The target was a peptidylprolyl isomerase from Chryseobacterium, with the sequence: MKKLFLVLSLFAVSFAMAQNVTKVEIQNPAMDVATPIAKDKIELYNQSFSKFVSALKASDKNAVSGLISEKVKNLVNEKMIQTLSGGISFDRKTEVYLSGYQKLIDNQTYPAIQYKYEDDKQNPPRDLITVIFENDGKILGVKPDYSK

The starting antibody Fv (residues prefixed H: or L: and numbered sequentially along each chain; target residues unprefixed) was: VH: QVQLQQSDAELVKPGASVKISCKASGYTSDDELIHWVKQKPEQGLEWIGYIILANGYTKYNEKFKGKATLTADKSSSTAYMQLNSLTSEDSAVYFCKMGDNFYWGQGTTLTVSS VL: DIVMTQSQKFMSTSLGNRVSVTCKASQNVGRQLAWFQQKPGQSPKTLIYSIRYRHSGVPDRFTGSGSGTDFTLTINNVQSEDLAEYFCQQRVWYPITFGGGTKLEIK

Structure prediction before any mutation:
Amino acid sequence: MKKLFLVLSLFAVSFAMAQNVTKVEIQNPAMDVATPIAKDKIELYNQSFSKFVSALKASDKNAVSGLISEKVKNLVNEKMIQTLSGGISFDRKTEVYLSGYQKLIDNQTYPAIQYKYEDDKQNPPRDLITVIFENDGKILGVKPDYSK
Amino acid sequence: QVQLQQSDAELVKPGASVKISCKASGYTSDDELIHWVKQKPEQGLEWIGYIILANGYTKYNEKFKGKATLTADKSSSTAYMQLNSLTSEDSAVYFCKMGDNFYWGQGTTLTVSS
Amino acid sequence: DIVMTQSQKFMSTSLGNRVSVTCKASQNVGRQLAWFQQKPGQSPKTLIYSIRYRHSGVPDRFTGSGSGTDFTLTINNVQSEDLAEYFCQQRVWYPITFGGGTKLEIK
């Protein structure tokens, strides 16, 4: 119940919290980029995200569930897969844009990577994907963000 | 770089089965999907299903379950589609494609003589 | 299933003109919208993927736009080699579905 809401809440909370707090405040603080993620950990996280995208392309619910953190694993369903599939351009190669740490609503801090598309030459990038990881590389949240 | 070579056109009788091949080369990812698409003359495109070459995992359009069977031979990088119990409604050009949107085979024309 | 509708089956134009091919989805397809060109007797070729991105080798006169459920392929400065049928496709939800096609004729 709350675990499915947490995964959907990371996507829906980003959009719904922007709608709910349009007055004065962004609900989720910006990712902390001052503390670097170790290189070997970035490679682990990049591999996890790559496998996750492949599982989305196939609409393979079991593969998706195997890549998701136990905290939110039981919340994976077809609607979540459809929503994420609509938000990611499968035909465009991604690269790390920013990496650092993100505090979530459980007051714990997690590694986070923002990916940009390689063909995006704008600065700042037009399209971003923010991924939040467990330290072991399991995925806690995926949030596509598009300018304009 | 990626190339998809399909088997030659087929002329078959109603009730028969046919097996169409799609040989892939130049690809770099083991988890790429090979999709199959049907096109009848003057009609649109219909997605039949996909197979993953690396492990043989398949997904089918419900409309083609029982009609089409997708298999793969990883060692030869070849996907196959078998069509069963053929009727004139199965006469079409069949395409394989890889990389979601980018790489199409040349098509295999199937004619089921009535 | 997501129904992709191209309401114009045929379009006729002259060289140098601008044409717009429309595609409507029965529900939101996010960014998973592609356009294909199919010339007579040939396989489909990818023009546009992810709504607006041109595949390698596609001329700049082809542009894609739209969002959600409403999408447009625009061909500027139409050339004789643009005589073809144009299809939209979604892949946000299986089964993958295609629009019915729009045949472009050059006067």

All structures were computed models, and all binding outcomes were predicted from them rather than measured.

The first step combined H:K59->N with L:R91->Y and was computed to be strongly unfavorable. L:R91 had hydrogen-bonded to the K57 backbone and rested against F90, whereas H:K59 had only grazed A58 and S59. The variant could not be placed reliably on the target, so the contacts could not show which substitution was responsible.

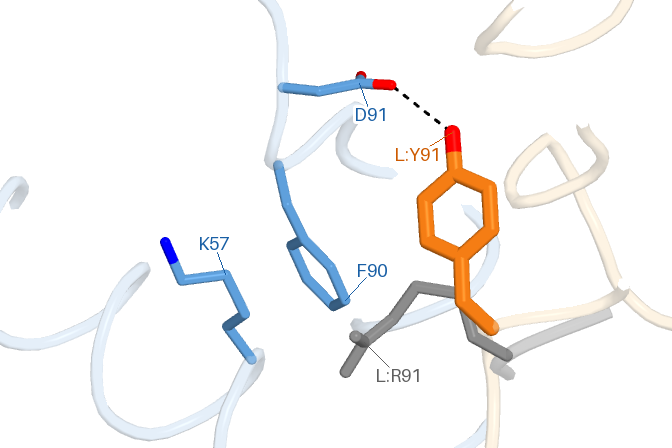
L:R91->Y near K57, F90 and D91, with the old side chain in gray, the new one in orange and target residues in blue. Only one of the repeated predictions is pictured each time, with dashes for its possible hydrogen bonds; the text follows the consensus of the predictions, so the two can differ.

The second step, L:W93->L, outperformed the starting design in silico and became the current lead. The tryptophan had lain against E78 and Q82. Leucine kept only the Q82 contact, but L:Q27 gained a hydrogen bond to that residue, suggesting that the smaller side chain left room for the two glutamines to pair.

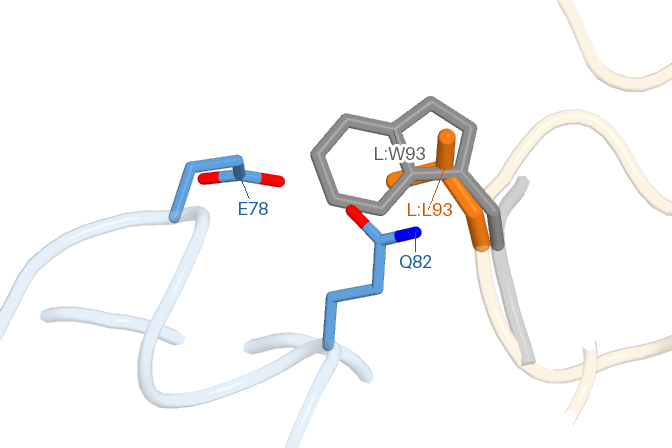
L:W93->L beside target residues E78 and Q82.

In the third step, H:Y57->F, H:G99->R and L:G30->A gave a variant predicted to bind much more weakly than the current lead. H:F57 still met D60, H:R99 hardly reached D91, and L:A30 settled against G86. Elsewhere, the hydrogen bonds from L:Q27 to Q82 and from L:R91 to the K57 backbone disappeared, as did the contact between L:V92 and S85. Adding side chains at two glycines may have disturbed the fit, although no substitution was tested alone.

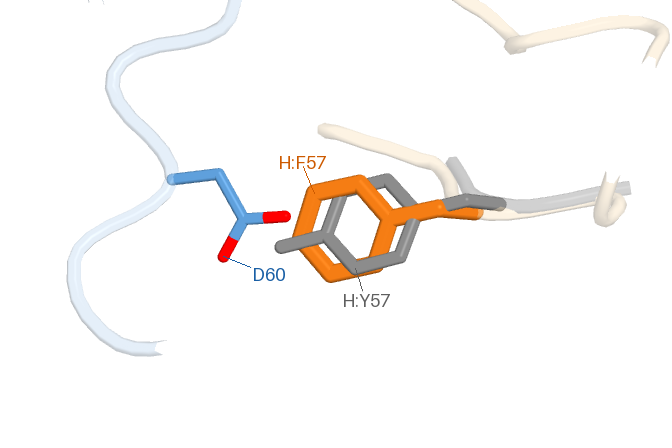
H:Y57->F next to target residue D60.

The fourth step introduced H:Y57->V, H:K59->N and L:V92->I, and underperformed in silico. H:V57 lost the tyrosine's contact with D60, and H:N59 gave up S59 for a marginal approach to A58. L:I92 covered Q82 and S85 as valine had, but the L:Q27 hydrogen bond was lost. The shorter heavy-chain side chains probably lacked the reach to hold this target loop.

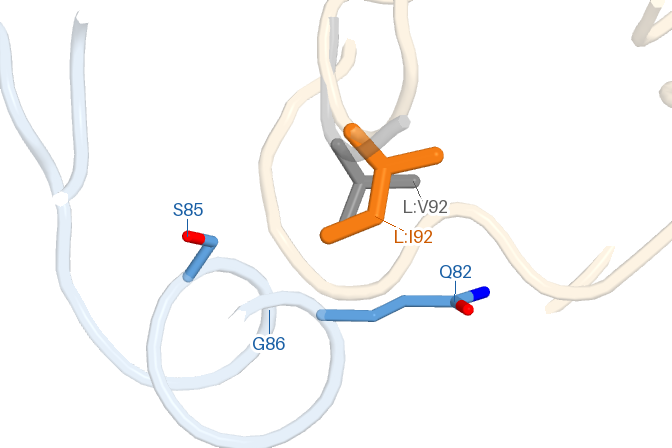
L:V92->I with target residues Q82, S85 and G86.

L:Y94->W, the fifth step, was predicted to be very harmful. The tyrosine had hydrogen-bonded to the K57 backbone while lying against A58 and S59, and with tryptophan no dependable binding mode emerged. An indole is larger and has no hydroxyl, so it plausibly failed to reproduce that geometry.

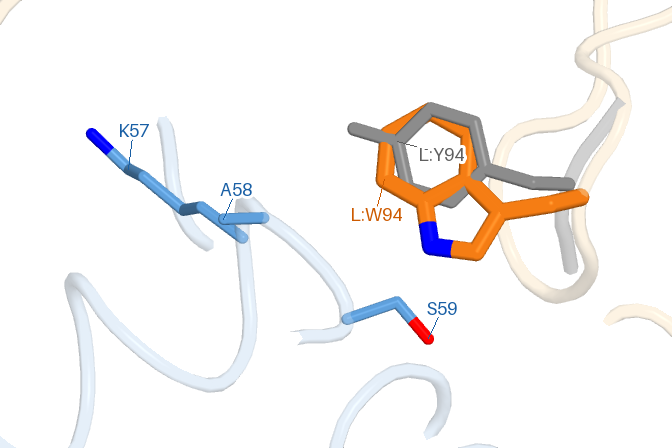
L:Y94->W near K57, A58 and S59, with the variant superimposed on the earlier design's pose.

The sixth step, H:L33->W, underperformed the current lead by a wide margin in silico. Tryptophan retained the leucine's contact with A58 and added K57, while H:K59 lost contact with S59. The bulky ring may have crowded its neighbors, but these modest changes did not explain so large a penalty.

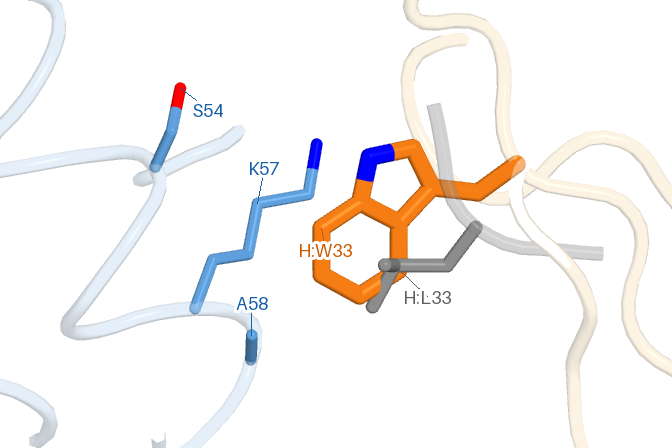
H:L33->W facing target residues S54, K57 and A58.

The seventh step brought together H:Y57->R, L:Y49->E and L:Y53->H, a set computed to be highly unfavorable. L:Y49 had covered D91 and R92, and L:Y53 had both leaned on R92 and hydrogen-bonded to it. Neither replacement kept a stable contact. The Fv adopted a different pose, with H:R57 meeting the S147 backbone and K148 instead of D60. Removing both light-chain tyrosines and putting a carboxylate near D91 may have undermined the original arrangement.

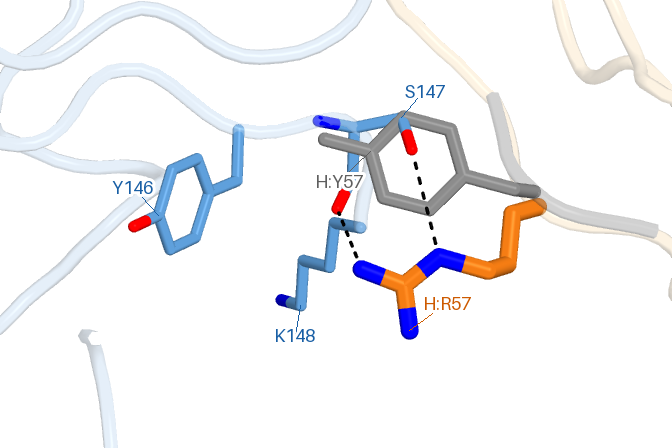
H:Y57->R near Y146, S147 and K148, with the old binder superimposed on the new pose.

With L:R91->E, the eighth step, predicted binding became far weaker. The arginine had contacted K57 and F90 and hydrogen-bonded to the K57 backbone, whereas the glutamate variant yielded no trustworthy complex. Glutamate cannot donate a hydrogen bond to a backbone carbonyl and might be repelled by nearby D91. Together with the first step, this suggested a preference for a long, positively charged donor.

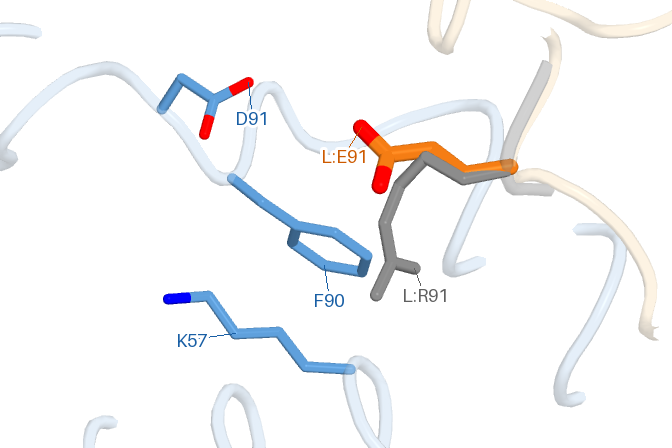
L:R91->E near K57, F90 and D91, with the variant overlaid on the earlier design's pose.

The ninth step paired H:N101->Y with L:R31->W; the variant was predicted to bind more tightly and became the current lead. H:Y101 exchanged a hydrogen bond to D91 for packing against it. L:W31 gave up the arginine's salt bridge with D127 but kept the backbone hydrogen bond to G86, and its ring spread over G87, I88, S89, D127 and Y146. H:K59 also gained a hydrogen bond to the S59 backbone. Broader packing seemingly outweighed the lost polar interactions, though neither substitution could be credited separately.

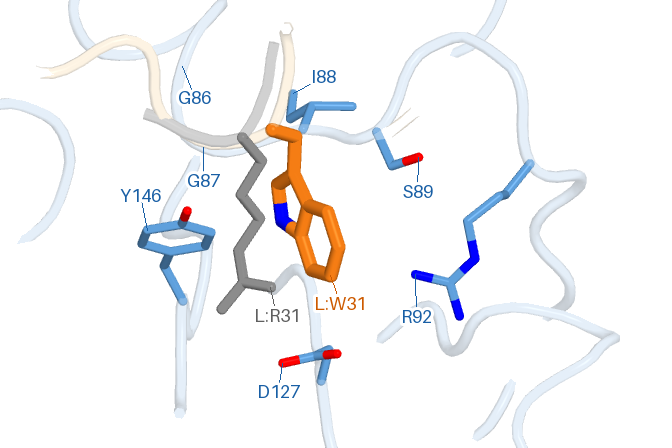
L:R31->W among target residues G86, G87, I88, S89, D127 and Y146.

The tenth step, L:W31->R with L:S50->G, was computed to be unfavorable. The restored arginine held only G86 and Y146, without recovering its salt bridge, and glycine removed the serine's hydrogen bond to S89. Heavy-chain contacts also shifted from A58, S59 and D60 toward S54 and K57. The result was consistent with a useful tryptophan, but losing the serine hydroxyl could equally have mattered.

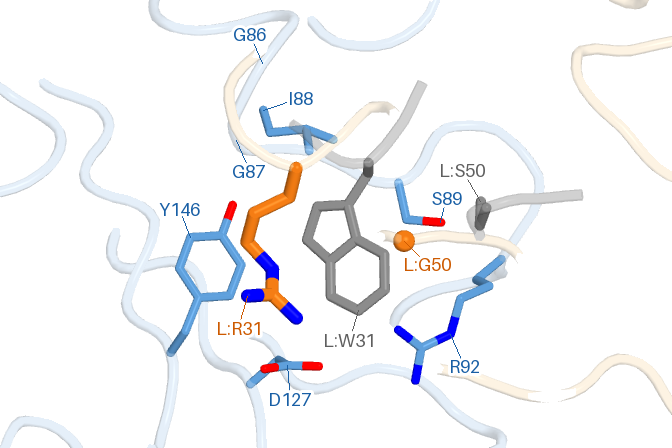
L:W31->R and L:S50->G around target residues G86 to S89, D127 and Y146.

In the eleventh step, L:G30->N, L:W31->F and L:Y94->N were together predicted to be severely harmful. No reliable pose was found, leaving the new contacts unknown. Smaller side chains may have sacrificed the broad packing of L:W31 and the hold of L:Y94 on K57, A58 and S59, while L:N30 added bulk close to G86.

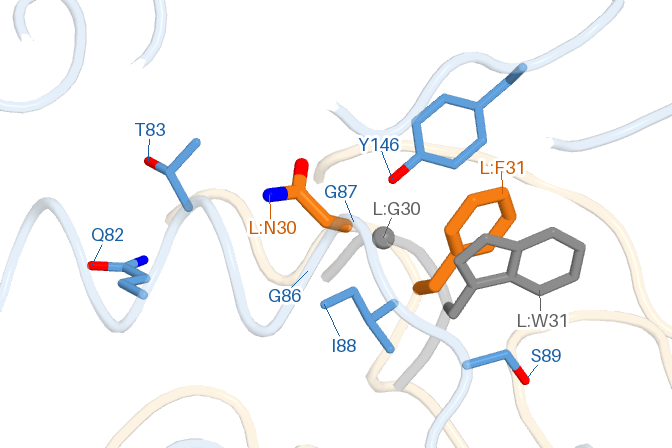
L:W31->F and L:G30->N near target residues Q82, T83, G86 to S89 and Y146.

H:F102->H, the twelfth step, was predicted to be harmless but brought no clear gain, so the current lead was retained. Histidine lay against D91 as phenylalanine had, implying that either ring could serve there.

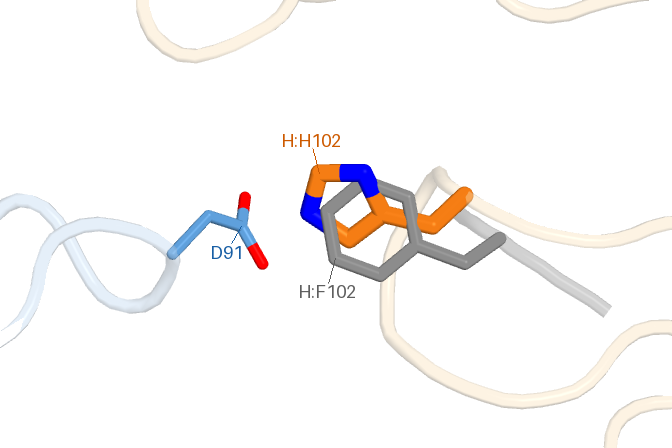
H:F102->H beside target residue D91.

The thirteenth step, L:Y53->F with L:V92->M, greatly underperformed in silico. L:F53 stayed against R92 and D119 but, lacking a hydroxyl, lost the hydrogen bond to R92. L:M92 kept Q82 and moved from S85 to G86, while the hydrogen bonds from L:Q27 and H:K59 vanished. The missing hydroxyl, the longer methionine or both could have been responsible.

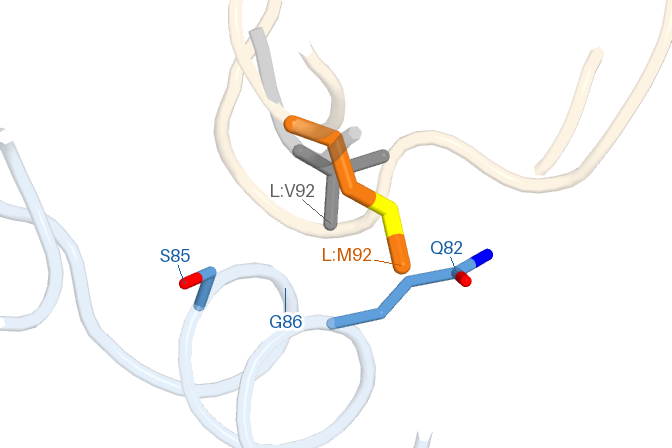
L:V92->M alongside target residues Q82, S85 and G86.

The fourteenth step combined H:D100->T, H:F102->H and L:I96->V, was computed to be favorable, and became the current lead. Threonine removed a negative charge close to D91 and itself only brushed K57 and D91. H:H102 made little contact with D91, and L:V96, like the isoleucine, had no persistent target partner. H:Y101 gained backbone-mediated hydrogen bonds with D91 and H:D31 packed against S54, although H:K59 lost its hydrogen bond. Relief of charge repulsion was a plausible explanation, particularly as H:F102->H alone had been neutral, but H:D100->T was not isolated.

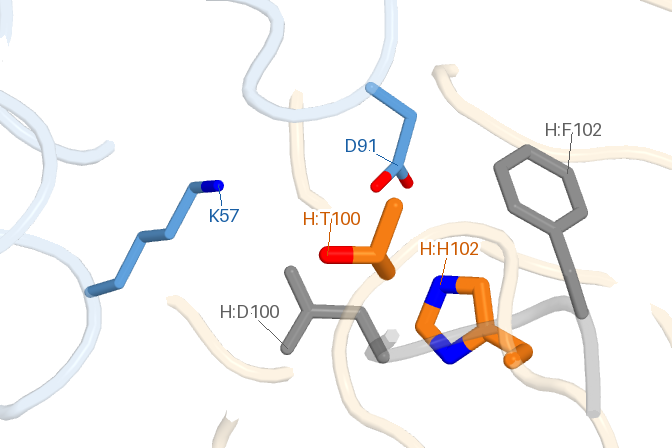
H:D100->T and H:F102->H near K57 and D91, with the old binder overlaid on the new pose.

The best design overall thus carried H:D100->T, H:N101->Y, H:F102->H, L:R31->W, L:W93->L and L:I96->V. Its interface was modeled with confidence, and it was predicted to bind far more tightly than the starting Fv. Its sequence was: VH: QVQLQQSDAELVKPGASVKISCKASGYTSDDELIHWVKQKPEQGLEWIGYIILANGYTKYNEKFKGKATLTADKSSSTAYMQLNSLTSEDSAVYFCKMGTYHYWGQGTTLTVSS VL: DIVMTQSQKFMSTSLGNRVSVTCKASQNVGWQLAWFQQKPGQSPKTLIYSIRYRHSGVPDRFTGSGSGTDFTLTINNVQSEDLAEYFCQQRVLYPVTFGGGTKLEIK

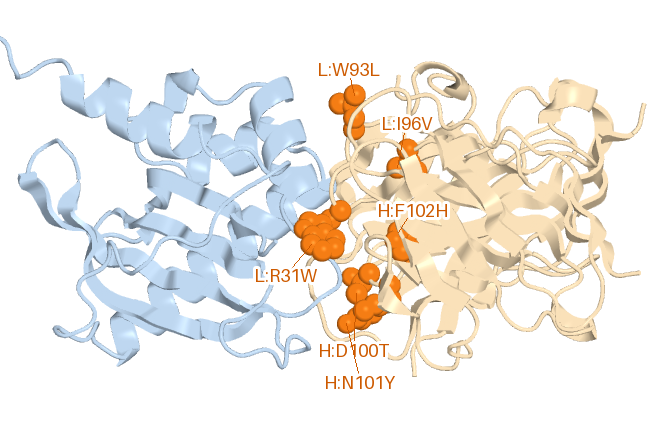
The whole final complex, with the target in pale blue, the binder in pale orange and side chains that differ from the start as orange spheres.

Overall, the predictions favored a binder that covered the target from G86 to R92 with aromatic rings and well-placed hydrogen bonds. L:W31, L:Y49, L:Y53 and H:Y101 supplied the rings, supported by the polar L:Q32 and L:S50. Around D91, neutral or positive side chains were preferred, including threonine at H:100 and arginine at L:91, which formed a salt bridge with D91 in the best design. The tyrosines L:Y94 and H:Y50 engaged the backbone of K57 and A58, and H:D31 bonded to S54. At Q82, the models favored compact aliphatic residues, L:V92 and L:L93, alongside a hydrogen bond from L:Q27.

The clearest things to avoid, each tested alone, were glutamate at L:91 and tryptophan at L:94 or H:33. Combined substitutions argued more tentatively against other acidic residues near D91, enlarging L:G30 or H:G99, shortening H:Y57 or H:K59, and removing the hydroxyl of L:S50 or L:Y53.